# Nanobody variants against a bacterial ABM domain-containing protein

A helix-borne tryptophan, flanked by a phenylalanine and an asparagine from a nearby strand, is the landmark of this site on a bacterial ABM domain-containing protein. The binder is a nanobody (VHH). Every structure and binding outcome here comes from computation, with nothing measured by experiment.

Target sequence: MPYIAMNNFQVSADQAEQFEERWRKRRSFLQDVPEFEHFQLLRGDEQEGIVHYVSHSTWASKDAFIDWTHSDSFVQAHRGDPIPKGMLQGHPQLECFDVVHIAD

Starting nanobody: QVQLQESGGGLVQAGGSLRLSCAASGSNSLIFAMGWYRQAPGKEREFVAGITHIGITEYADSVKGRFTISRDNAKNTVYLQMNSLKPEDTAVYYCAVTNNIDFYVELDDEDDFQYWGQGTQVTVSS

Predicted complex (target, then binder):
Amino acid sequence: MPYIAMNNFQVSADQAEQFEERWRKRRSFLQDVPEFEHFQLLRGDEQEGIVHYVSHSTWASKDAFIDWTHSDSFVQAHRGDPIPKGMLQGHPQLECFDVVHIAD
Amino acid sequence: QVQLQESGGGLVQAGGSLRLSCAASGSNSLIFAMGWYRQAPGKEREFVAGITHIGITEYADSVKGRFTISRDNAKNTVYLQMNSLKPEDTAVYYCAVTNNIDFYVELDDEDDFQYWGQGTQVTVSS
């Protein structure tokens, strides 16, 4: 079954453009992972000075996602890229799902 | 969402050993990093040891050579083997974890950990 990983961020609105820029400049190496399907950065509406973002990735299976986290591609993508203190309100929250139905 | 349960604390004589365990439950998500922090009465909470899902470890200088961190990824459980215990190791020991998959995690920065246990007391008598 396809597998979706969604990491939820609450970003200060005055730093939202900088947050998006970090993703546009980020070297992901995901296109070399054959069971990776696609990635999207999602932006919600601003509420009380906070913008909700989701890093949304789709994988051919749960095992494909887990294998990626053990790979050199994962390590290289995380190297030397700490999030600036104060950009996030609280910690990211990871949610993962099996895709159990797809409508045609 | 993640719930942590620590065990293995207690009273031990100086020079003795204890093994702490912490099981993470409540999510099928990968636990990217797990660690142990401790707080003695009247002191700030301090880093003890941390381990990533791929086995990279860090230790506080005060425990190097005496403490060993390990984890069982299938059980989402982290362990702290504490040998050659000293009275200054007396503290409440807290398990901490994070599953942030997108950004770098400093194991010795408590602000990078999302979920915390309630703590287990370790008392080392002289």

Numbering is sequential along each chain and follows no antibody scheme. Target residues are labelled as such, and all others belong to the binder.

In the starting model, L30 and F32 of CDR1 and H53 and I54 of CDR2 cover a helical patch made of target T69, H70 and F74. In CDR3, I101 meets target F65 and L94, while D102 and F103 reach target F9 and the tryptophan, target W23. The end of that loop follows target H91 to Q93. Each variant is built on and compared with the baseline, the best design so far.

## 1. N28->S/I56->S/N100->Y

With N28->S/I56->S/N100->Y, predicted binding holds steady. In CDR3, N100 hydrogen-bonds to target N7 and rests against target P92, and tyrosine keeps only the proline contact. Position 28 in CDR1 loses a glancing contact with target K62, and position 56 in CDR2 stays off the interface. I101 gains target F74, which may offset the lost bond. The baseline stands.

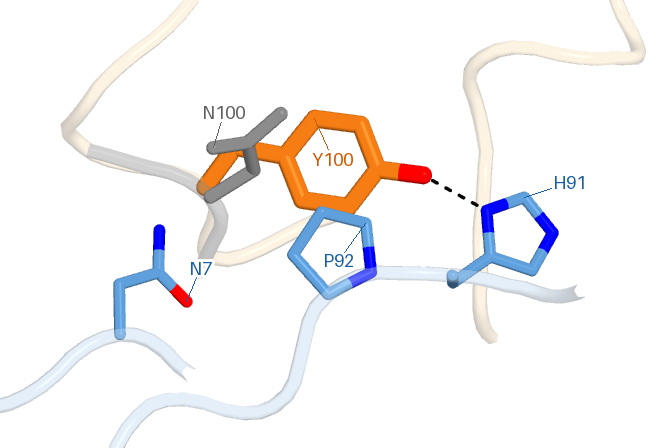
N100->Y beside target N7, H91 and P92, with the old side chain gray, the new one orange and target residues blue. Throughout, dashed lines are the polar contacts of just the one model drawn; the text follows the consensus of the predictions, so the two can differ.

## 2. H53->L/N100->F/Q114->T

Per the model, H53->L/N100->F/Q114->T probably lowers affinity for the target. In the baseline, H53 hydrogen-bonds to the backbone of target T69, N100 to target N7, and Q114 to the backbone of target P92. Leucine and phenylalanine side chains cannot make such bonds, and threonine has less reach than glutamine. The variant cannot be placed reliably, so the cause stays uncertain, and the changes are dropped.

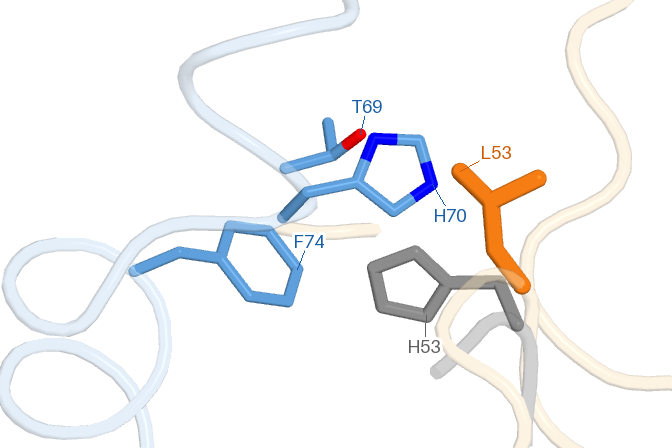
H53->L with target T69, H70 and F74.

## 3. F32->Y/F113->L

With F32->Y/F113->L, the modelled complex seems just as tightly bound. Either ring at position 32 lies against target F74. Position 113 in CDR3 bonds to target H91 through its backbone, which likely explains why leucine serves equally well. N28 and S29 gain contacts with target C96 without evident benefit, and neither change is kept.

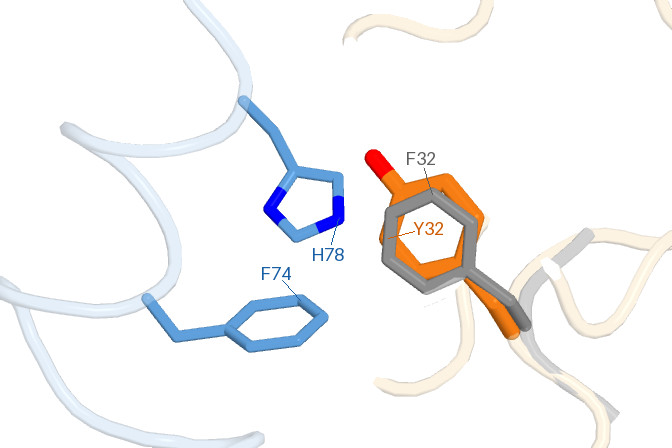
F32->Y with target F74 and H78.

## 4. L30->V

With L30->V, computed binding stays level. Leucine leans on target T69, which the shorter valine only grazes. That CDR1 contact appears to contribute little, and the baseline keeps L30.

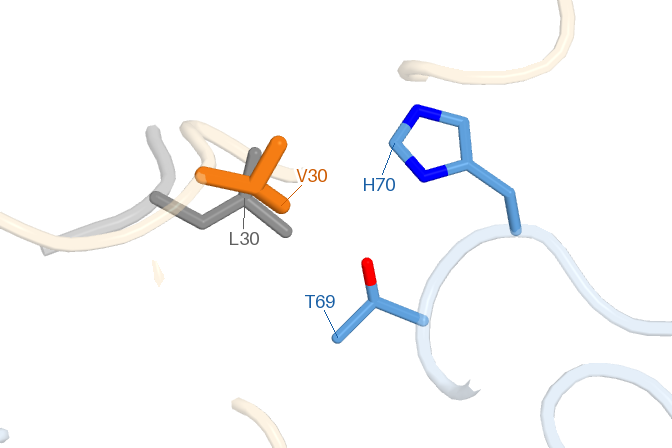
L30->V near target T69 and H70.

## 5. L30->I/F113->I

Per the model, L30->I/F113->I probably does not alter affinity. Position 30 moves from target T69 to target I66, a reasonable partner for an aliphatic side chain, and I113 retains the backbone bond to target H91. N28 and S29 again reach target C96, and F32 adds target L94. The extra contacts bring no clear gain, so the starting design remains the baseline.

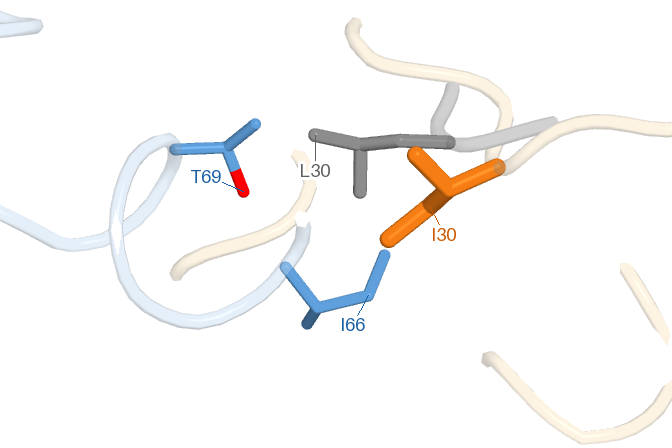
L30->I with target I66 and T69.

## 6. N100->R

With N100->R, the modelled complex seems more loosely bound. The compact, neutral asparagine that meets target N7 and P92 becomes a long cation, and no dependable arrangement emerges. Since tyrosine gives up the same hydrogen bond without a net penalty in variant 1, arginine's charge or shape is a likelier cause than loss of that bond alone. N100 stays.

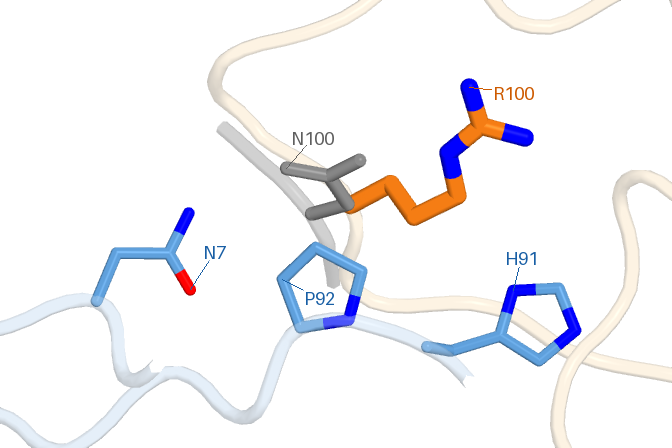
N100->R with target N7, H91 and P92.

## 7. H53->M

With H53->M, predicted binding is essentially unchanged. Methionine gives up histidine's bond to the target T69 backbone and its contact with target F74, lying along target T69 and H70 instead. Elsewhere, F32 gains target L94, I54 gains target V75, and the D102 backbone bonds to target H78. Gains and losses may cancel, and the change is not adopted.

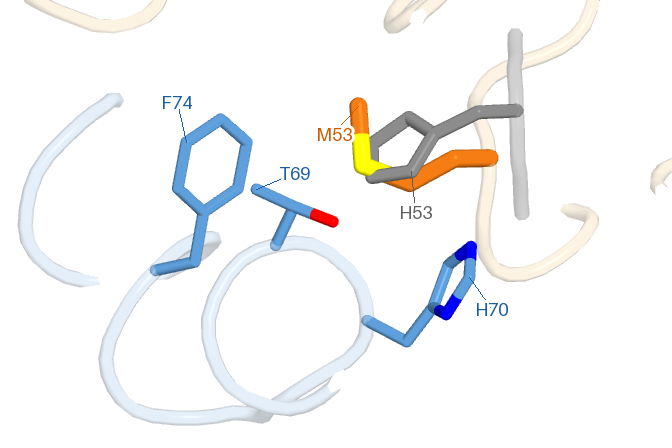
H53->M beside target T69, H70 and F74.

## 8. F32->I/T52->N

Per the model, F32->I/T52->N probably boosts affinity for the target. Where phenylalanine sits against target F74, isoleucine only brushes target T69 and F74. Neither threonine nor asparagine at CDR2 position 52 makes a lasting contact. The contacts do not explain the gain, and neither change is tested alone. Both enter the baseline.

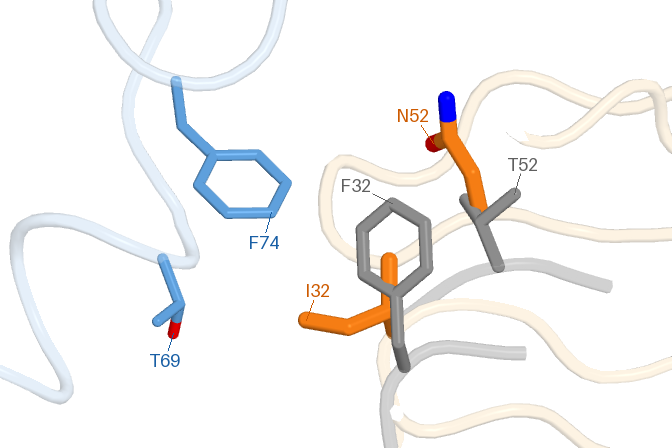
F32->I/T52->N with target T69 and F74.

## 9. I32->F/H53->S/I56->T

With I32->F/H53->S/I56->T, the modelled complex seems more tightly bound. The restored F32 now engages target T69, F74 and L94. Serine keeps histidine's bond to the target T69 backbone and its contact with target H70, but withdraws from target F74. T56 stays clear of the target, while L30, I54 and F103 gain target I66, S71 and D81, respectively.

A small hydrogen-bond donor at 53 may leave more room for the F32 ring, although the effects cannot be separated. All three changes carry forward, along with N52.

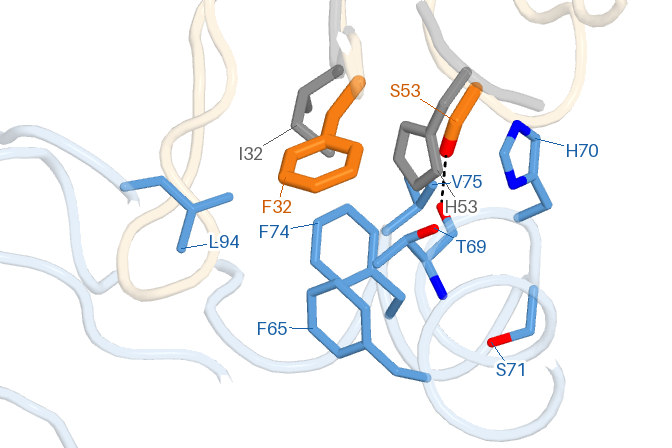
H53->S/I32->F among target F65, T69, H70, F74 and L94.

## 10. E58->D

With E58->D, computed binding holds steady. This CDR2 side chain shortens but keeps its charge, and neither form has a persistent target partner. In CDR3, D111 loses its contact and D112 its salt bridge with target K85, suggesting that these interactions are dispensable. The baseline keeps E58.

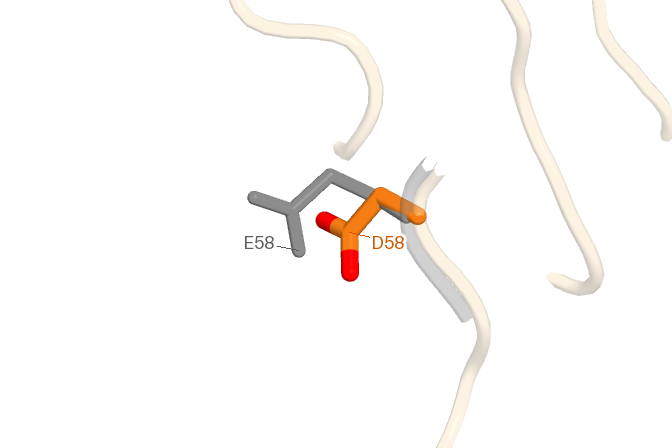
E58->D, with no target residue near enough to be drawn.

## 11. L30->K/I54->M/D109->N

Per the model, L30->K/I54->M/D109->N probably leaves affinity where it is. K30 keeps target I66, leaves target F65, reaches target C96 and hydrogen-bonds to target Y3, but it also brings positive charge near target K62. M54 holds target S71, D72 and V75 while losing target H70, and neutral N109 forfeits the salt bridge to target K85. F32 and Y104 gain contacts as F103 sheds some. These trades may balance, and none is kept.

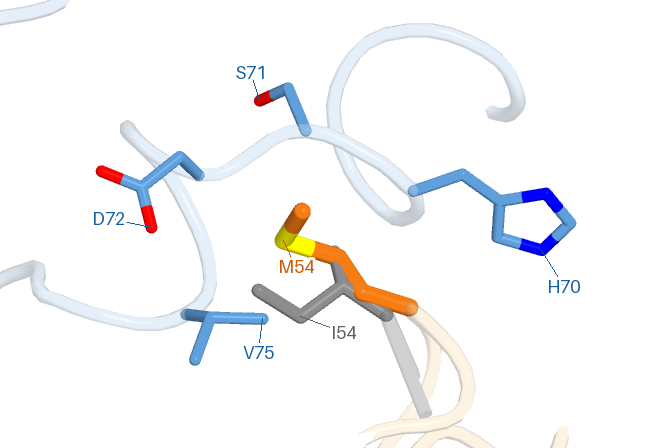
I54->M with target H70, S71, D72 and V75.

## 12. L30->I/N52->T/S53->N

With L30->I/N52->T/S53->N, the modelled complex seems far more loosely bound. I30 keeps target F65 but loses target I66, and T52 loses a faint contact with target V75. N53 preserves serine's contacts with target T69 and H70. I54 slips off target S71, and F103 off target D81 and P82.

These modest shifts hardly explain so large a drop. Because I30 is tolerated in variant 5, suspicion falls on the CDR2 pair. The baseline stands.

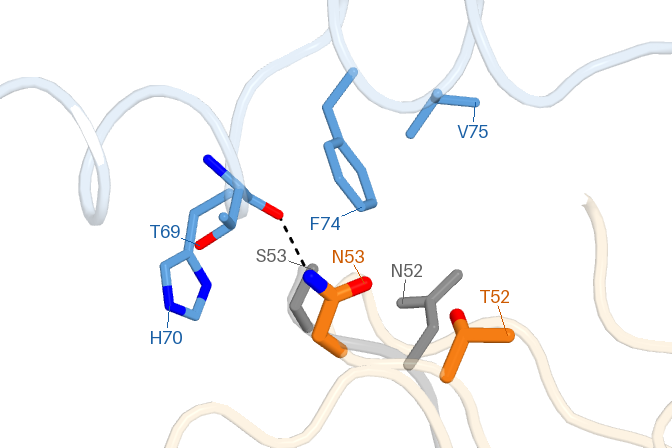
S53->N/N52->T with target T69, H70, F74 and V75.

## 13. D102->L/D112->E

With D102->L/D112->E, predicted binding weakens sharply. Leucine retains aspartate's contacts with target F9 and W23 and its backbone bonds to target R26 and H78, but cannot hydrogen-bond to target N7 and S55. N100 and I101 also lose their hold on target N7. E112 leaves target I83 and K85, although D111 takes up a salt bridge to that lysine.

Stranding polar target groups against a hydrocarbon is the likeliest cost, though D102->L is not isolated. Both changes are discarded.

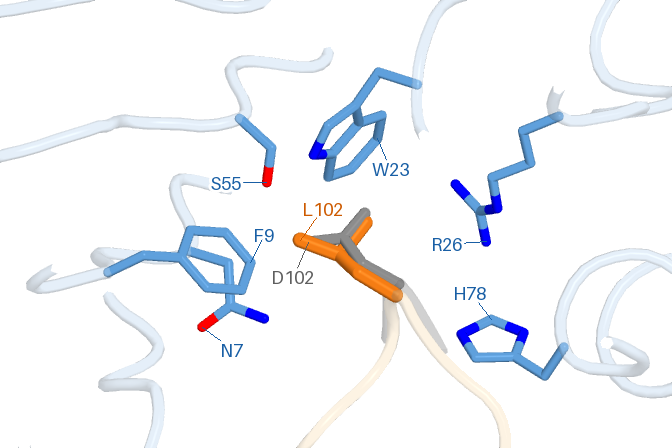
D102->L among target N7, F9, W23, R26, S55 and H78.

## 14. I101->E/Y104->F

Per the model, I101->E/Y104->F probably lowers affinity a great deal. I101 nestles among target N7, F65, W68, F74 and L94. Glutamate loses target W68 and F74 and puts a charge in a mostly hydrophobic pocket, where shedding water is presumably expensive. Further along CDR3, F104 keeps target H78 and R79 but loses the main-chain bond with target D81, which may add to the penalty. Neither change is kept.

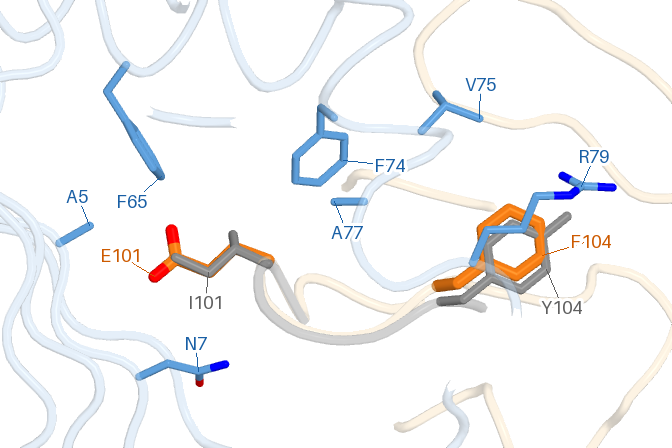
I101->E/Y104->F with target N7, F65, F74, V75 and R79.

## 15. N100->G/Y104->R

With N100->G/Y104->R, the computed complex seems less tightly bound. Glycine trades the side-chain bond to target N7 for a backbone bond to target H78. R104 abandons target H78, R79 and D81 for target P82, and F32 loses target T69 and L94. A more flexible CDR3 without its tyrosine ring may seat the nanobody differently, but either change could be responsible. The baseline is unchanged.

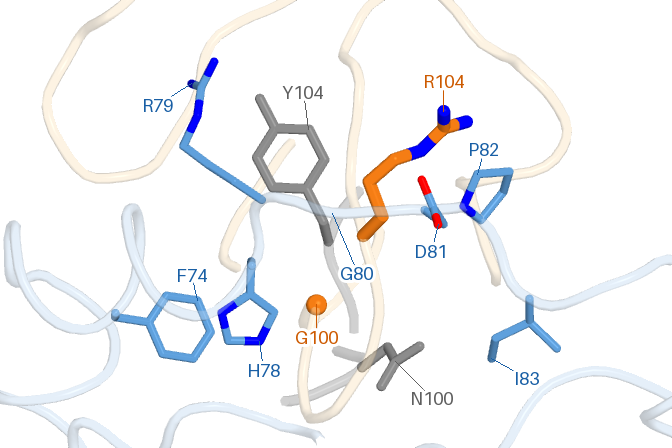
Y104->R/N100->G with target H78, R79, D81 and P82.

## 16. S53->A/I101->L/D102->N

With S53->A/I101->L/D102->N, predicted binding weakens. Alanine lacks the hydroxyl that bonds to the target T69 backbone. L101 stays in the hydrophobic pocket and adds a backbone bond to target H78, but misses target F74. N102 reproduces aspartate's contacts without its charge, while N100 loses its bond to target N7. The hydroxyl, the branching and the charge could each matter, and all three changes are dropped.

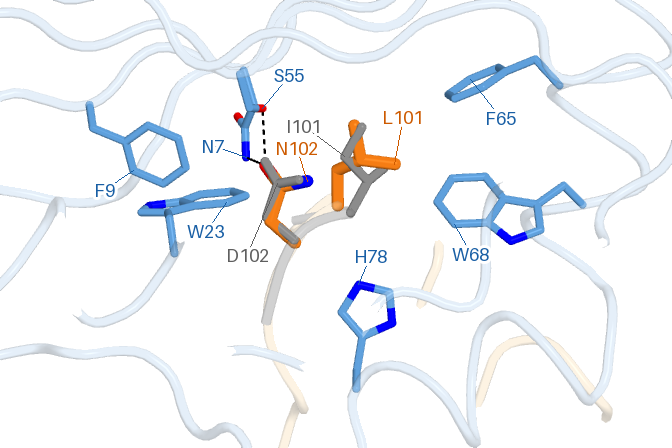
I101->L/D102->N among target N7, W23, S55, F65 and W68.

## 17. N52->T/S53->N/I54->G

Per the model, N52->T/S53->N/I54->G probably reduces affinity. I54 spans target H70, S71, D72 and V75, whereas glycine only skims target H70. N53 hydrogen-bonds to target T69 and H70, T52 has no stable partner, and F103 loses target D81, P82 and P84. The missing isoleucine is a tempting explanation, but variant 12 shares the other two changes and fares worse with I54 intact. The baseline stands.

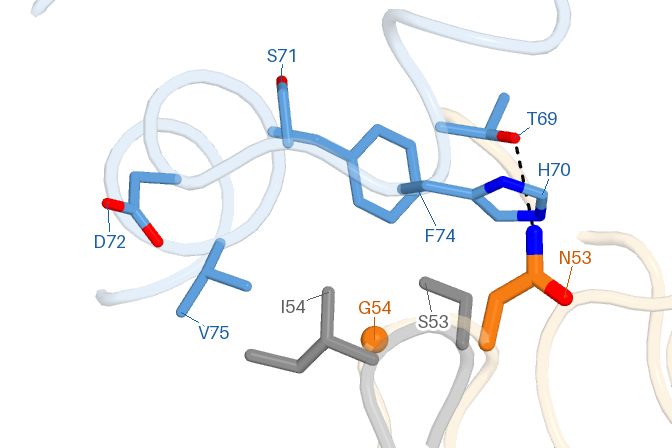
S53->N/I54->G along target T69, H70, S71, D72 and V75.

## 18. F103->V

With F103->V, the modelled complex seems more tightly bound. Phenylalanine contacts target F9, W23 and the target loop from D81 to P84, while valine only grazes target A77, H78 and I83. Y104 shifts from target H78 and D81 to target V75 and Q76, N100 gains target P92, and D102 loses its backbone bond to target H78.

The gain belongs to this single change despite its smaller footprint. Perhaps the ring crowds the site, and removing it lets CDR3 settle against the helix. V103 joins the baseline.

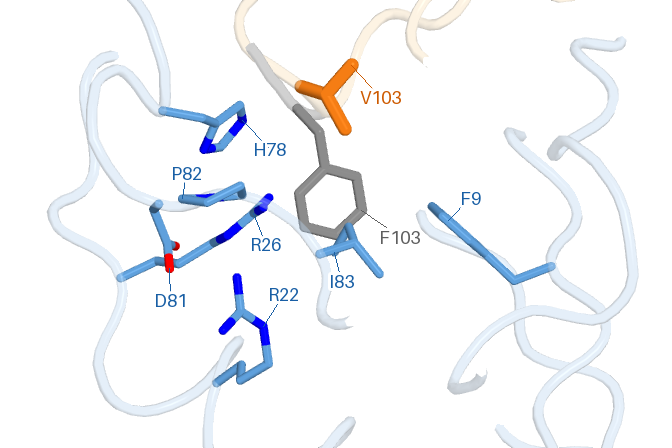
F103->V with target F9, H78, D81, P82 and I83.

## 19. I54->Q/D102->S/Y115->E

With I54->Q/D102->S/Y115->E, computed binding weakens greatly. In the baseline, I54 covers target H70, S71 and V75, D102 bonds to target N7 and S55, and Y115 at the end of CDR3 bonds to target Q93. The variant's placement is too uncertain to assign new contacts. Serine may be too short to replace aspartate, but the added polarity at 54 and charge at 115 could also hurt. None is kept.

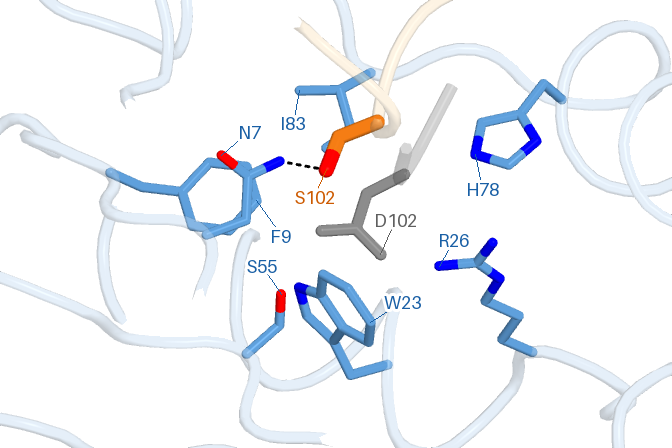
D102->S with target N7, F9, W23, R26 and S55.

## The final design and what the target favors

The best design is variant 18, which differs from the start by T52->N/H53->S/I56->T/F103->V. It is predicted to bind far better than the starting nanobody, and its interface is modelled with moderate confidence.

Final nanobody: QVQLQESGGGLVQAGGSLRLSCAASGSNSLIFAMGWYRQAPGKEREFVAGINSIGTTEYADSVKGRFTISRDNAKNTVYLQMNSLKPEDTAVYYCAVTNNIDVYVELDDEDDFQYWGQGTQVTVSS

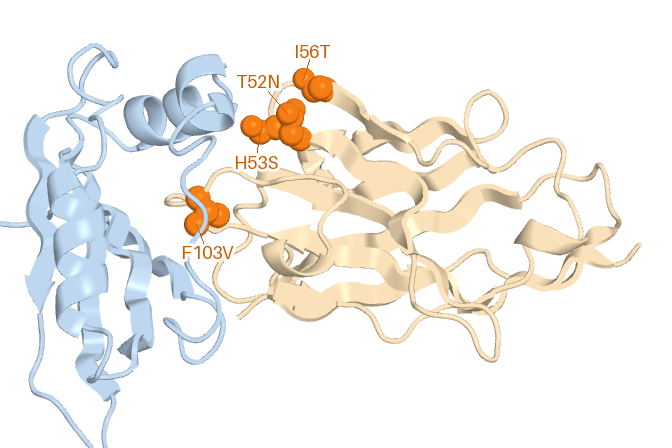
The whole final complex, with the target pale blue, the binder pale orange and side chains that differ from the start as orange spheres.

The predictions favor a CDR3 that pairs a hydrophobic anchor with a polar one. Isoleucine at 101 fits among target F65, W68, F74 and L94, and aspartate at 102 bonds to target N7 and S55 beside target W23. Every variant that replaces either fares worse, though always with other changes present. Around them, the models prefer valine to phenylalanine at 103 and retain asparagine at 100 and tyrosine at 104. Q114 and Y115 supply hydrogen bonds to target P92 and Q93.

On the helical patch, the favored combination is phenylalanine at 32, asparagine at 52, a small donor such as serine at 53 for the target T69 backbone, and a hydrophobic side chain at 54. Positions 30, 58 and 113 appear more forgiving, as do the salt bridges to target K85.

The predictions argue against charge at 101, loss of the carboxylate at 102, arginine at 100, and threonine at 52 paired with asparagine at 53. They also give no automatic reward for extra contact, since a smaller side chain next to the anchors can suit this target better than a large one.